Interviewer: Which surface of the target does this binder cover?

Designer: The target is an ArsR-family transcriptional regulator from Spirochaetales, and the surface in question spans helices, strands and nearby loops. The helical part carries several aspartates and an arginine, while the strands mix polar and hydrophobic side chains. The binder is an antibody Fv. Every structure and every change in binding discussed here is a prediction, not a measurement.

Interviewer: The target sequence is: MDMGTFCSDPLIDEYSKKLKVCGHPVRLKLLCAISKQDDTCVTNLWNCLGESQPVISQHLAVLKESGIVDCTVQKNKRIYSIADDFIRDLVAKIVDEKRSP

The starting Fv is: VH: EVQLVESGGGLVQPGGSLRLSCAASGYISSNRRTHWVRQAPGKGLEWVGYNDPLAGNSNYNEKFKGRFTISSDKSKNTAYLQMNSLRAEDTAVYYCSRQRNLRTLAYWGQGTLVTVSS VL: DIQMTQSPSSLSASVGDRVTITCRASQAIGDHLAWYQQKPGKAPKLLIYSASKLQTGVPSRFSGSGSGTDFTLTISSLQPEDFATYYCQESEDIQLTFGQGTKVEIK

Modelled complex:
């Protein structure tokens, strides 16, 4: 492994940006909620997390701008899903974590 | 090293059914979306649909509504394409692909030929 | 659905030539566009993602540019192994759409 190639690897820089975006408590909760719901519209996320609608909308915009989630319109509803493959694996590890009784 | 292997192609009569498999080996996550893309002889690429094993849903090209079902088995890191009510125009090479980022298809199998003919 | 139109449908070029292929989306897709190379009898291979980012292992003579609706794939110095069909694909919508392809033939 060439250290010069490693230190300049743009994939590492790309993943660093994604991890920084996902590290916010509200955004990580949003990602986990999105992964568990069939119909994840803005209203459902707002009600689920107990945050104000403007706060939720701001965090969703950050996630979308970073390419981590996508949003499509289906029957006049905005449906969110995790578009980023690396973040899908991260979220899967969190939501699949065993819970003690 | 990531490898995707399609199987289950062959000759089938019109009106018949066929199930294709896409088995992943190497270091590819079982949480990735698997897409199916087909290519009729001499034609371009046509998206069939995908299954999302994390969300537990599938999405399809509207052209194939009701005839094709895409599913996955995370424990086997394998995806499936069930094709019913096959027609001559469904004759194509069927590729599976695993999504990486932003619905970009980074991992591809070598394809399996489906021929629908009397 | 988003429609993707490639131009030209085919072209002939010599080794060493600069080759340009264009792709136009029917509506704005930001930078959510990928380019693929397909050789006869082989599966497609990802070249460019996010309009301009080079996939790992792809030679630097390949480059992508554009945003919104107009996108370009450039091969700066065509090599014998570059004869193939090239496809663009939008990644903005849940319904994935490929362009019709551009066949590049070596003279």
């Amino acid at each position: 492994m060439d250290m010069g190639t490693f230190c300049s690897d743009p994939l590492i820089d790309e993943y660093s940006k994604k991890l920084k975006v996902c590290g916010h408590p509200v955004r990580l909760k949003l990602l986990c909620a999105i992964s568990k719901q069939d119909d994840t519209c803005v209203t459902n996320l707002w009600n689920c997390l107990g945050e104000s609608q403007p706060v939720i909308s701001q965090h969703l915009a950050v996630l979308k701008e970073s390419g981590i989630v996508d949003c499509t319109v289906q029957k006049n509803k905005r449906i969110y899903s995790i578009a980023d493959d690396f973040i899908r694996d991260l979220v899967a590890k969190i939501v699949d974590e065993k819970r003690s009784p | 090293e990531v490898q995707l292997v399609e199987s289950g192609g062959g000759l089938v009569q019109p009106g018949g059914s066929l199930r294709l498999s896409c088995a992943a080996s190497g270091y590819i996550s079982s949480n990735r979306r698997t897409h199916w893309v087909r290519q009729a002889p001499g034609k371009g690429l046509e998206w069939v649909g995908y299954n999302d094993p994390l969300a537990g849903n599938s999405n399809y090209n509207e052209k194939f509504k009701g005839r094709f079902t895409i599913s996955s088995d995370k424990s086997k890191n394998t995806a499936y394409l069930q094709m019913n009510s096959l027609r001559a125009e469904d004759t194509a090479v069927y590729y599976c692909s695993r999504q990486r980022n932003l619905r970009t298809l980074a991992y591809w199998g070598q394809g399996t030929l489906v021929t629908v003919s009397s | 659905d988003i429609q993707m139109t490639q131009s030209p449908s085919s072209l002939s070029a010599s080794v060493g030539d600069r080759v340009t292929i264009t792709c136009r989306a029917s509506q704005a897709i930001g930078d959510h566009l990928a380019w693929y190379q397909q050789k006869p009898g082989k599966a497609p291979k990802l070249l460019i993602y996010s309009a301009s980012k080079l996939q790992t292992g792809v030679p630097s003579r390949f480059s992508g540019s554009g945003s919104g609706t107009d996108f370009t794939l450039t091969i700066s110095s065509l090599q014998p192994e570059d004869f193939a069909t090239y496809y663009c694909q939008e990644s903005e919508d849940i319904q994935l759409t490929f362009g019709q392809g551009t066949k590049v033939e070596i003279k």

Numbering runs sequentially along each chain, with no antibody scheme. What does heavy-chain L54E do in CDR-H2?

Designer: It ranks lower than the starting design, which remains the running best. A hydrophobic side chain becomes a negatively charged one. Neither design has a reliably predicted position on the target, so contacts cannot explain the drop.

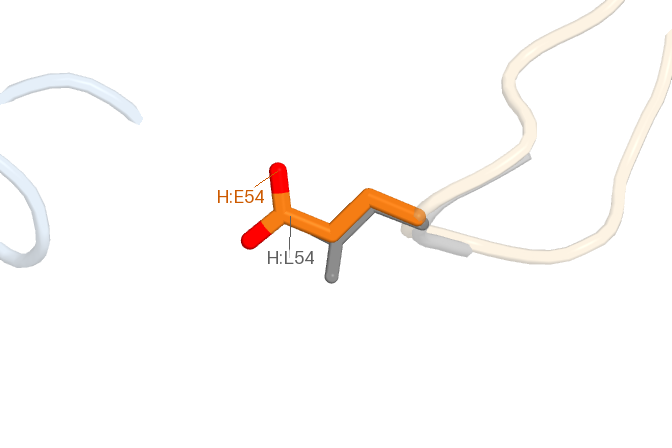
Heavy-chain L54E, with the old binder laid onto the new pose, the old side chain gray and the new one orange; target residues would be blue, but none is close enough to draw. Throughout, dashed lines are the polar contacts of just the one model drawn; the text follows the consensus of the predictions, so the two can differ.

Interviewer: And the opposite charge, heavy-chain L54K?

Designer: That also ranks lower, and the pose is still uncertain. Since both charges fare worse than leucine, I infer that this position prefers a nonpolar side chain.

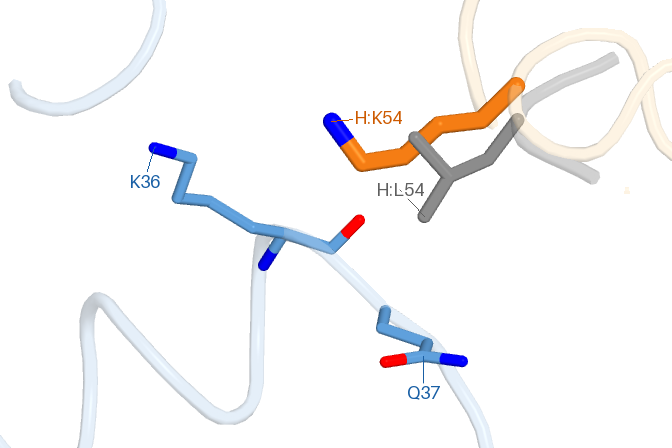
Heavy-chain L54K with target K36 and Q37, the old binder overlaid on the new pose.

Interviewer: What about heavy-chain N101F, in CDR-H3?

Designer: The predicted effect is negative. A small polar amide gives way to a large aromatic ring. The loop may have trouble accommodating the bulk, but without a dependable pose that is only a guess.

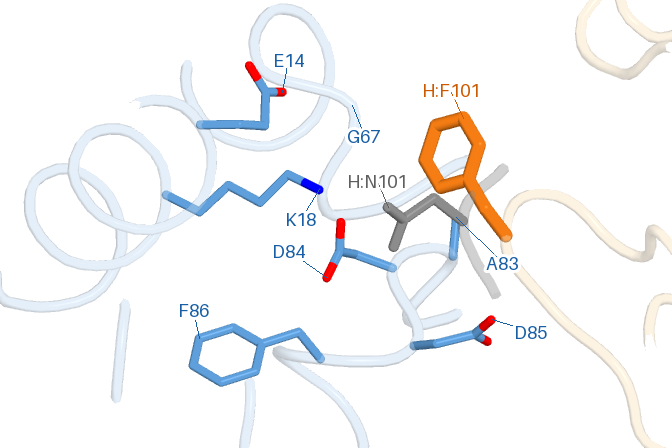
Heavy-chain N101F, with target residues including A83, D84, D85 and F86.

Interviewer: How does heavy-chain L102V fare, one position along?

Designer: It ranks about the same, so leucine stays. Valine is shorter but still hydrophobic, and the binder's placement is unresolved with either.

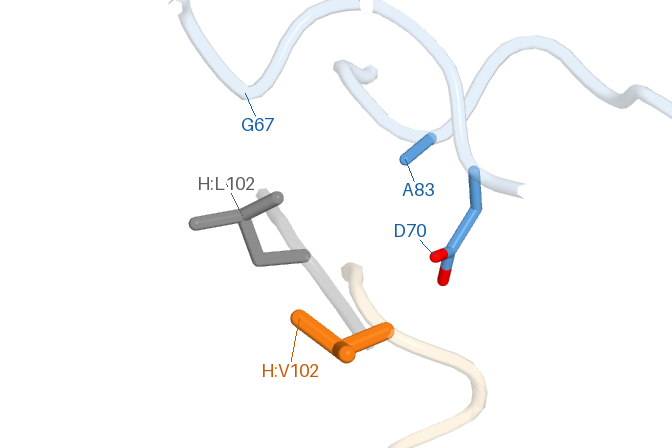
Heavy-chain L102V with target G67, D70 and A83.

Interviewer: The next mutant combines heavy-chain R32K+A55M+R100W with light-chain D93N. What happens?

Designer: It ranks lower. It exchanges one positive residue for another in CDR-H1, adds bulk in CDR-H2, puts an aromatic ring in CDR-H3 and removes a negative charge from CDR-L3. With simultaneous mutations and no trustworthy pose, I cannot blame any one of them.

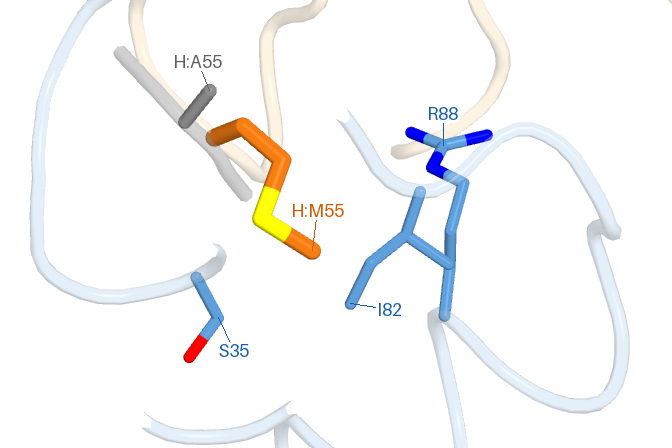
Heavy-chain A55M with target S35, I82 and R88.

Interviewer: Back in CDR-H2, what does heavy-chain D52S do?

Designer: Its predicted effect is negative. Serine can still form hydrogen bonds, but it is shorter than aspartate and uncharged. Either difference could matter, and the modelled complexes are too uncertain to say which.

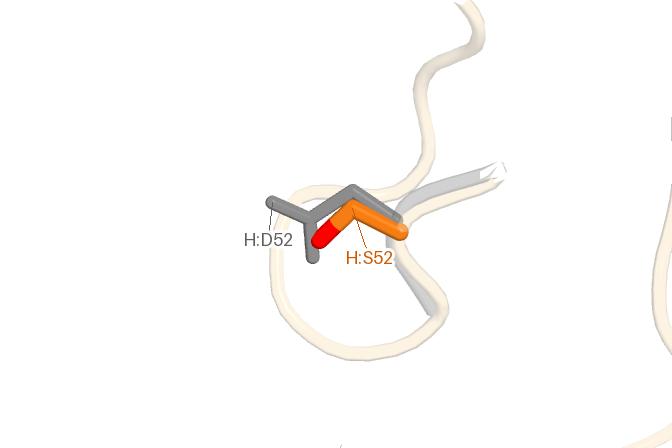
Heavy-chain D52S, the old binder overlaid on the new pose, with no target residue near enough to draw.

Interviewer: And heavy-chain D52E?

Designer: This ranks lower too, again without a settled pose. Glutamate keeps the charge and adds a methylene group. Together with the serine result, that suggests the position needs aspartate's particular combination of length and charge.

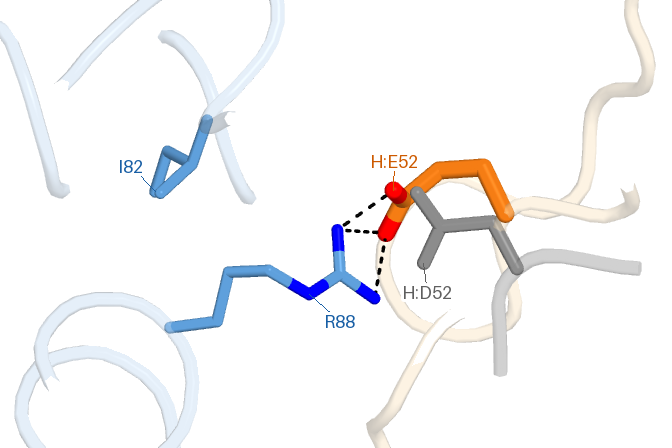
Heavy-chain D52E with target I82 and R88.

Interviewer: What comes of heavy-chain R100T, in CDR-H3?

Designer: It ranks higher and becomes the running best. The binder now has a credible pose, although the threonine itself makes no consistent contact with the target. The benefit may therefore be indirect: in this sequence, replacing a long, charged side chain with a compact one might help the loop settle.

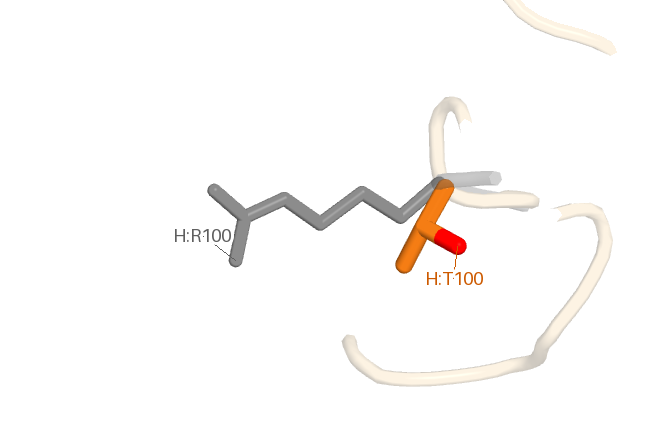
Heavy-chain R100T, the old binder overlaid on the new pose, with no target residue within drawing range.

Interviewer: On that background, what does light-chain D93Y do in CDR-L3?

Designer: The predicted effect is positive, and the tyrosine is carried forward. The aspartate hydrogen-bonds to target Q74, whereas the tyrosine rests against target V73, a hydrophobic strand residue. Covering that valine with a ring is plausibly worth more than a hydrogen bond that must compete with water.

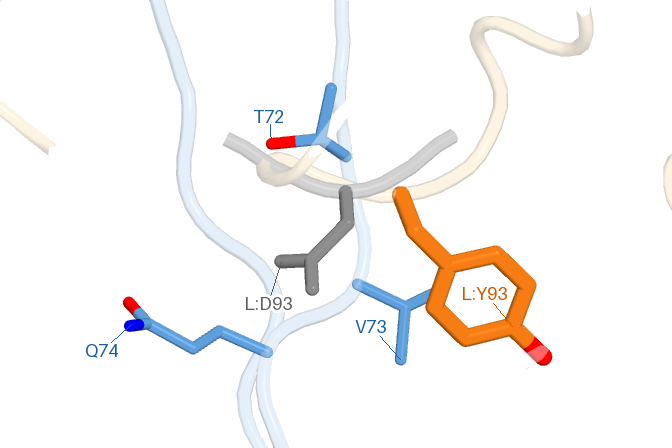
Light-chain D93Y with target T72, V73 and Q74.

Interviewer: How about heavy-chain L102E?

Designer: The ranking is essentially unchanged, so it is not kept. Leucine only grazes target D70 and A83, and glutamate has no lasting contact. The side chain seems to contribute little at this stage, which also fits the neutral valine result.

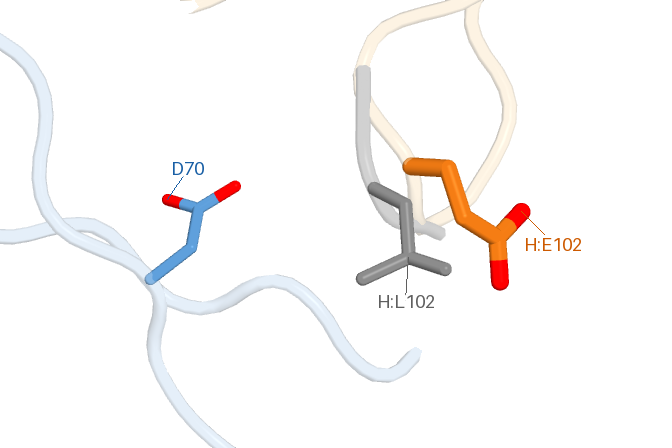
Heavy-chain L102E with target D70.

Interviewer: What does heavy-chain D52E do in the present running best?

Designer: It ranks far lower. Here the aspartate forms a salt bridge with target R88, on a helix, and with glutamate the binder can no longer be placed reliably. I infer that the bridge depends on reach as well as charge, consistent with both earlier mutants at this position.

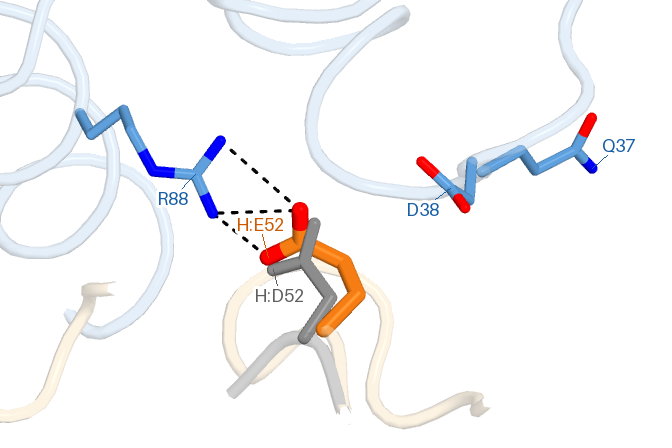
Heavy-chain D52E with target Q37, D38 and R88.

Interviewer: Next comes heavy-chain R32Y+N59D+R103K with light-chain I94L. Where does it rank?

Designer: Far lower, and the pose becomes uncertain. In the running best, heavy-chain R32 lies against target D85 and forms a salt bridge with it, while heavy-chain R103 pairs with target D70 and leans on target T72. Light-chain I94 sits against target Q74, which heavy-chain N59 just brushes. Disturbing the salt bridges while adding an acid near an acidic surface could be costly, but no mutation is isolated.

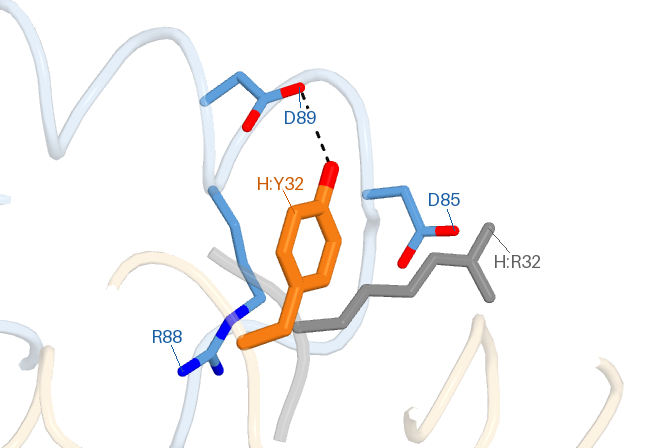
Heavy-chain R32Y with target D85, R88 and D89.

Interviewer: And heavy-chain S29K+R32E with light-chain Y93I?

Designer: The predicted effect is strongly negative, with no dependable pose left. Before the mutations, heavy-chain S29 hydrogen-bonds to target D89, heavy-chain R32 pairs with target D85, and light-chain Y93 covers target V73. The charge reversal could turn attraction to D85 into repulsion, though the other mutations may share the blame.

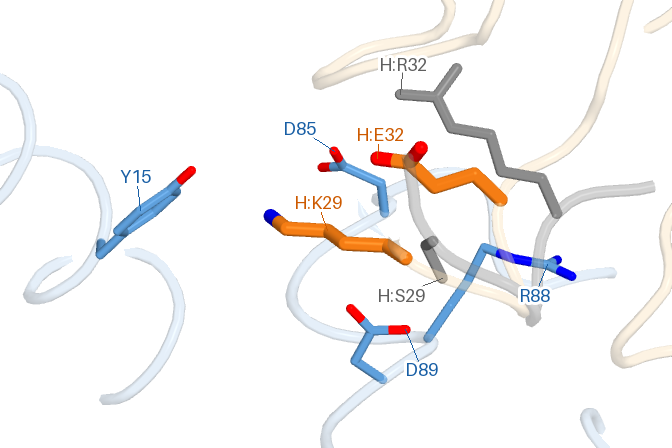
Heavy-chain S29K+R32E with target Y15, D85, R88 and D89.

Interviewer: What does light-chain Y93F do alone?

Designer: It ranks about level, and tyrosine stays. Both rings lie against target V73. Phenylalanine lacks only the hydroxyl, so the ring appears to be the useful part.

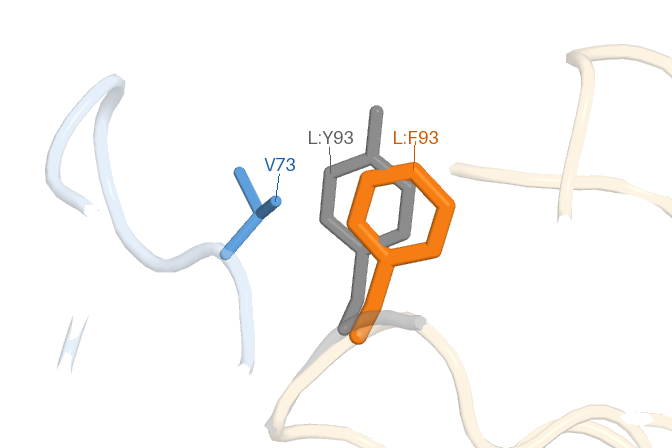
Light-chain Y93F with target V73.

Interviewer: How does heavy-chain Y50N+A55T with light-chain E92D fare?

Designer: This mutant ranks far lower and loses its well-defined placement. In the running best, heavy-chain Y50 has no persistent target contact, heavy-chain A55 skims target S35 and Q37, and light-chain E92 makes a backbone-to-backbone hydrogen bond with target V73. Aspartate could in principle make that same bond, so the contacts leave the large drop unexplained. A change in loop shape is one possibility.

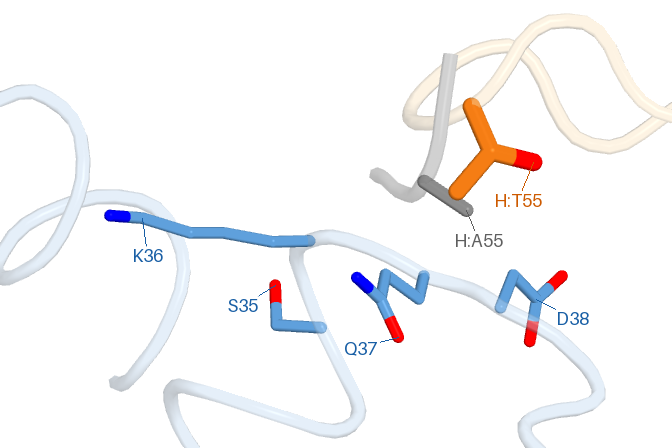
Heavy-chain A55T with target S35, K36, Q37 and D38.

Interviewer: What about heavy-chain R32T+N57T+T100R+L102I?

Designer: It ranks higher, and all four mutations enter the running best. Heavy-chain position 32 gives up its salt bridge, with threonine only lightly touching target D85 and R88, but the restored heavy-chain R100 now pairs with D85. In CDR-H2, position 57 goes from grazing target Q37 to resting on target D38. Heavy-chain I102 also sits more fully against target D70 than leucine does.

So D85 keeps an arginine partner, supplied by a different loop. Perhaps an arginine at either heavy-chain 32 or 100 suits this site better than arginines at both, which would fit the earlier gain from R100T. The credit, though, belongs to the whole set.

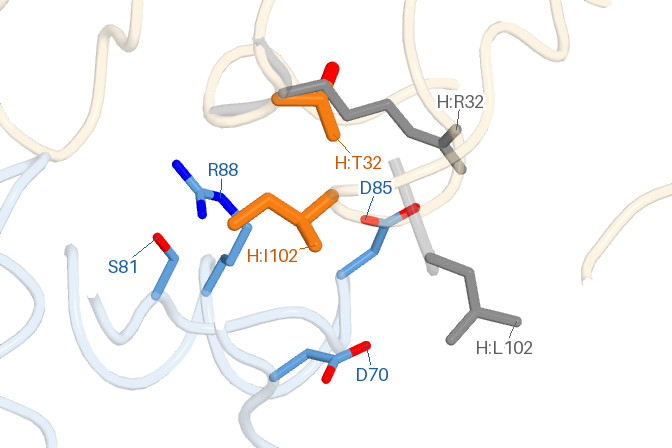
Heavy-chain R32T+L102I with target D70, S81, D85 and R88, the old binder overlaid on the new pose.

Interviewer: And heavy-chain A55S+Q99T+N101G?

Designer: The predicted effect is positive, making this the running best. In CDR-H3, N101 only brushes target A83, while G101 hydrogen-bonds through its backbone to target D85, and neighbouring heavy-chain I102 gains packing against A83. Other contacts fade: heavy-chain T99 lacks the glutamine's light touch on D85, heavy-chain S55 grazes target S35 but not the K36 and D38 that alanine also reaches, and heavy-chain T57 loses its packing on D38.

Glycine's small size and flexibility may let CDR-H3 lie closer, which fits the poorer result with phenylalanine there. No mutant tests the glycine alone, however.

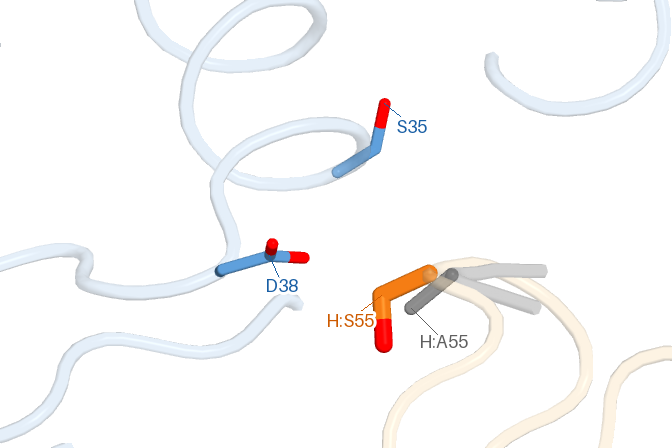
Heavy-chain A55S with target S35 and D38.

Interviewer: What does heavy-chain T34S do in CDR-H1?

Designer: The predicted effect is neutral, and threonine stays. Neither residue holds a contact with the target, so the lost methyl group probably matters little to the interface.

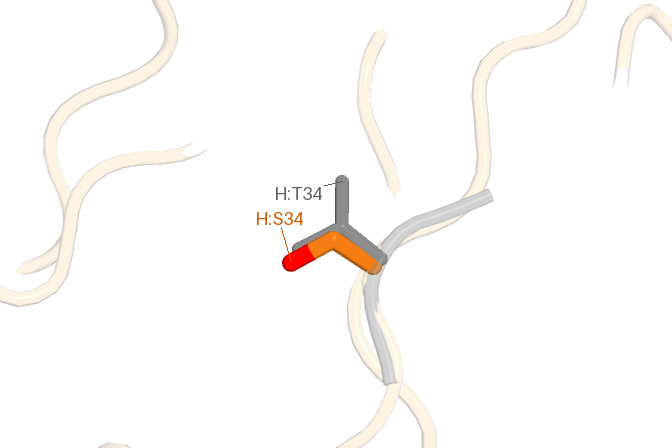
Heavy-chain T34S, with no target residue close enough to show.

Interviewer: Which design is best overall?

Designer: The one carrying heavy-chain R32T+A55S+N57T+Q99T+N101G+L102I and light-chain D93Y, with heavy-chain R100 back as it starts. It ranks far higher than the starting design, and its interface is predicted with confidence.

Its sequence is: VH: EVQLVESGGGLVQPGGSLRLSCAASGYISSNTRTHWVRQAPGKGLEWVGYNDPLSGTSNYNEKFKGRFTISSDKSKNTAYLQMNSLRAEDTAVYYCSRTRGIRTLAYWGQGTLVTVSS VL: DIQMTQSPSSLSASVGDRVTITCRASQAIGDHLAWYQQKPGKAPKLLIYSASKLQTGVPSRFSGSGSGTDFTLTISSLQPEDFATYYCQESEYIQLTFGQGTKVEIK

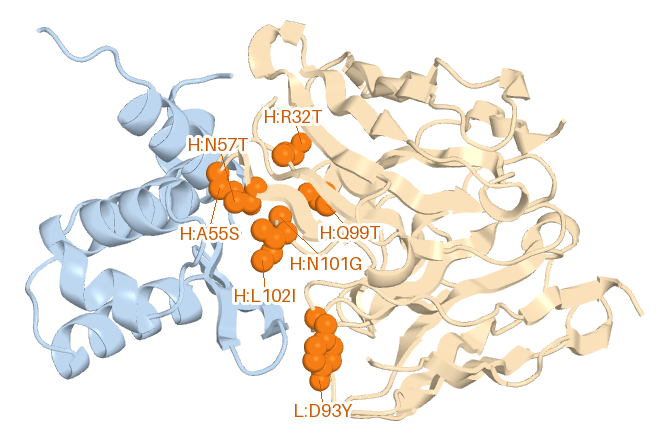
The whole final complex, with the target pale blue, the binder pale orange and the side chains that differ from the start as orange spheres.

Interviewer: What does this target want from a binder, then?

Designer: On the helices, the predictions favor well-placed charges and hydrogen bonds. The clearest case is aspartate at heavy-chain 52, paired with target R88. Beside it, nonpolar heavy-chain L54 lies against target S35, R88 and A92. Small polar residues, heavy-chain S29 and N31, hydrogen-bond to target D89, the backbone of heavy-chain G101 meets target D85, and heavy-chain framework K74 forms a salt bridge with target D96.

Along the strands, they favor backbone pairing supported by hydrophobic side chains. Light-chain E92 and I94 both hydrogen-bond backbone to backbone with target V73, an aromatic ring at light-chain 93 covers that valine, and I94 also rests on target Q74 and I79. Heavy-chain I102 fits against target D70, S81 and A83, while heavy-chain R103 supplies the positive charge for D70. Heavy-chain R33 and N59 add hydrogen bonds to target S81 and Q74, respectively. Many of these roles rest on the modelled structure, with no single mutation to test them.

The predictions argue against serine or glutamate at heavy-chain 52, a charge at heavy-chain 54 and a bulky ring at heavy-chain 101. More tentatively, since the evidence comes from combined mutations, they disfavor taking partners away from the target's aspartates without supplying new ones, or placing acidic side chains opposite them.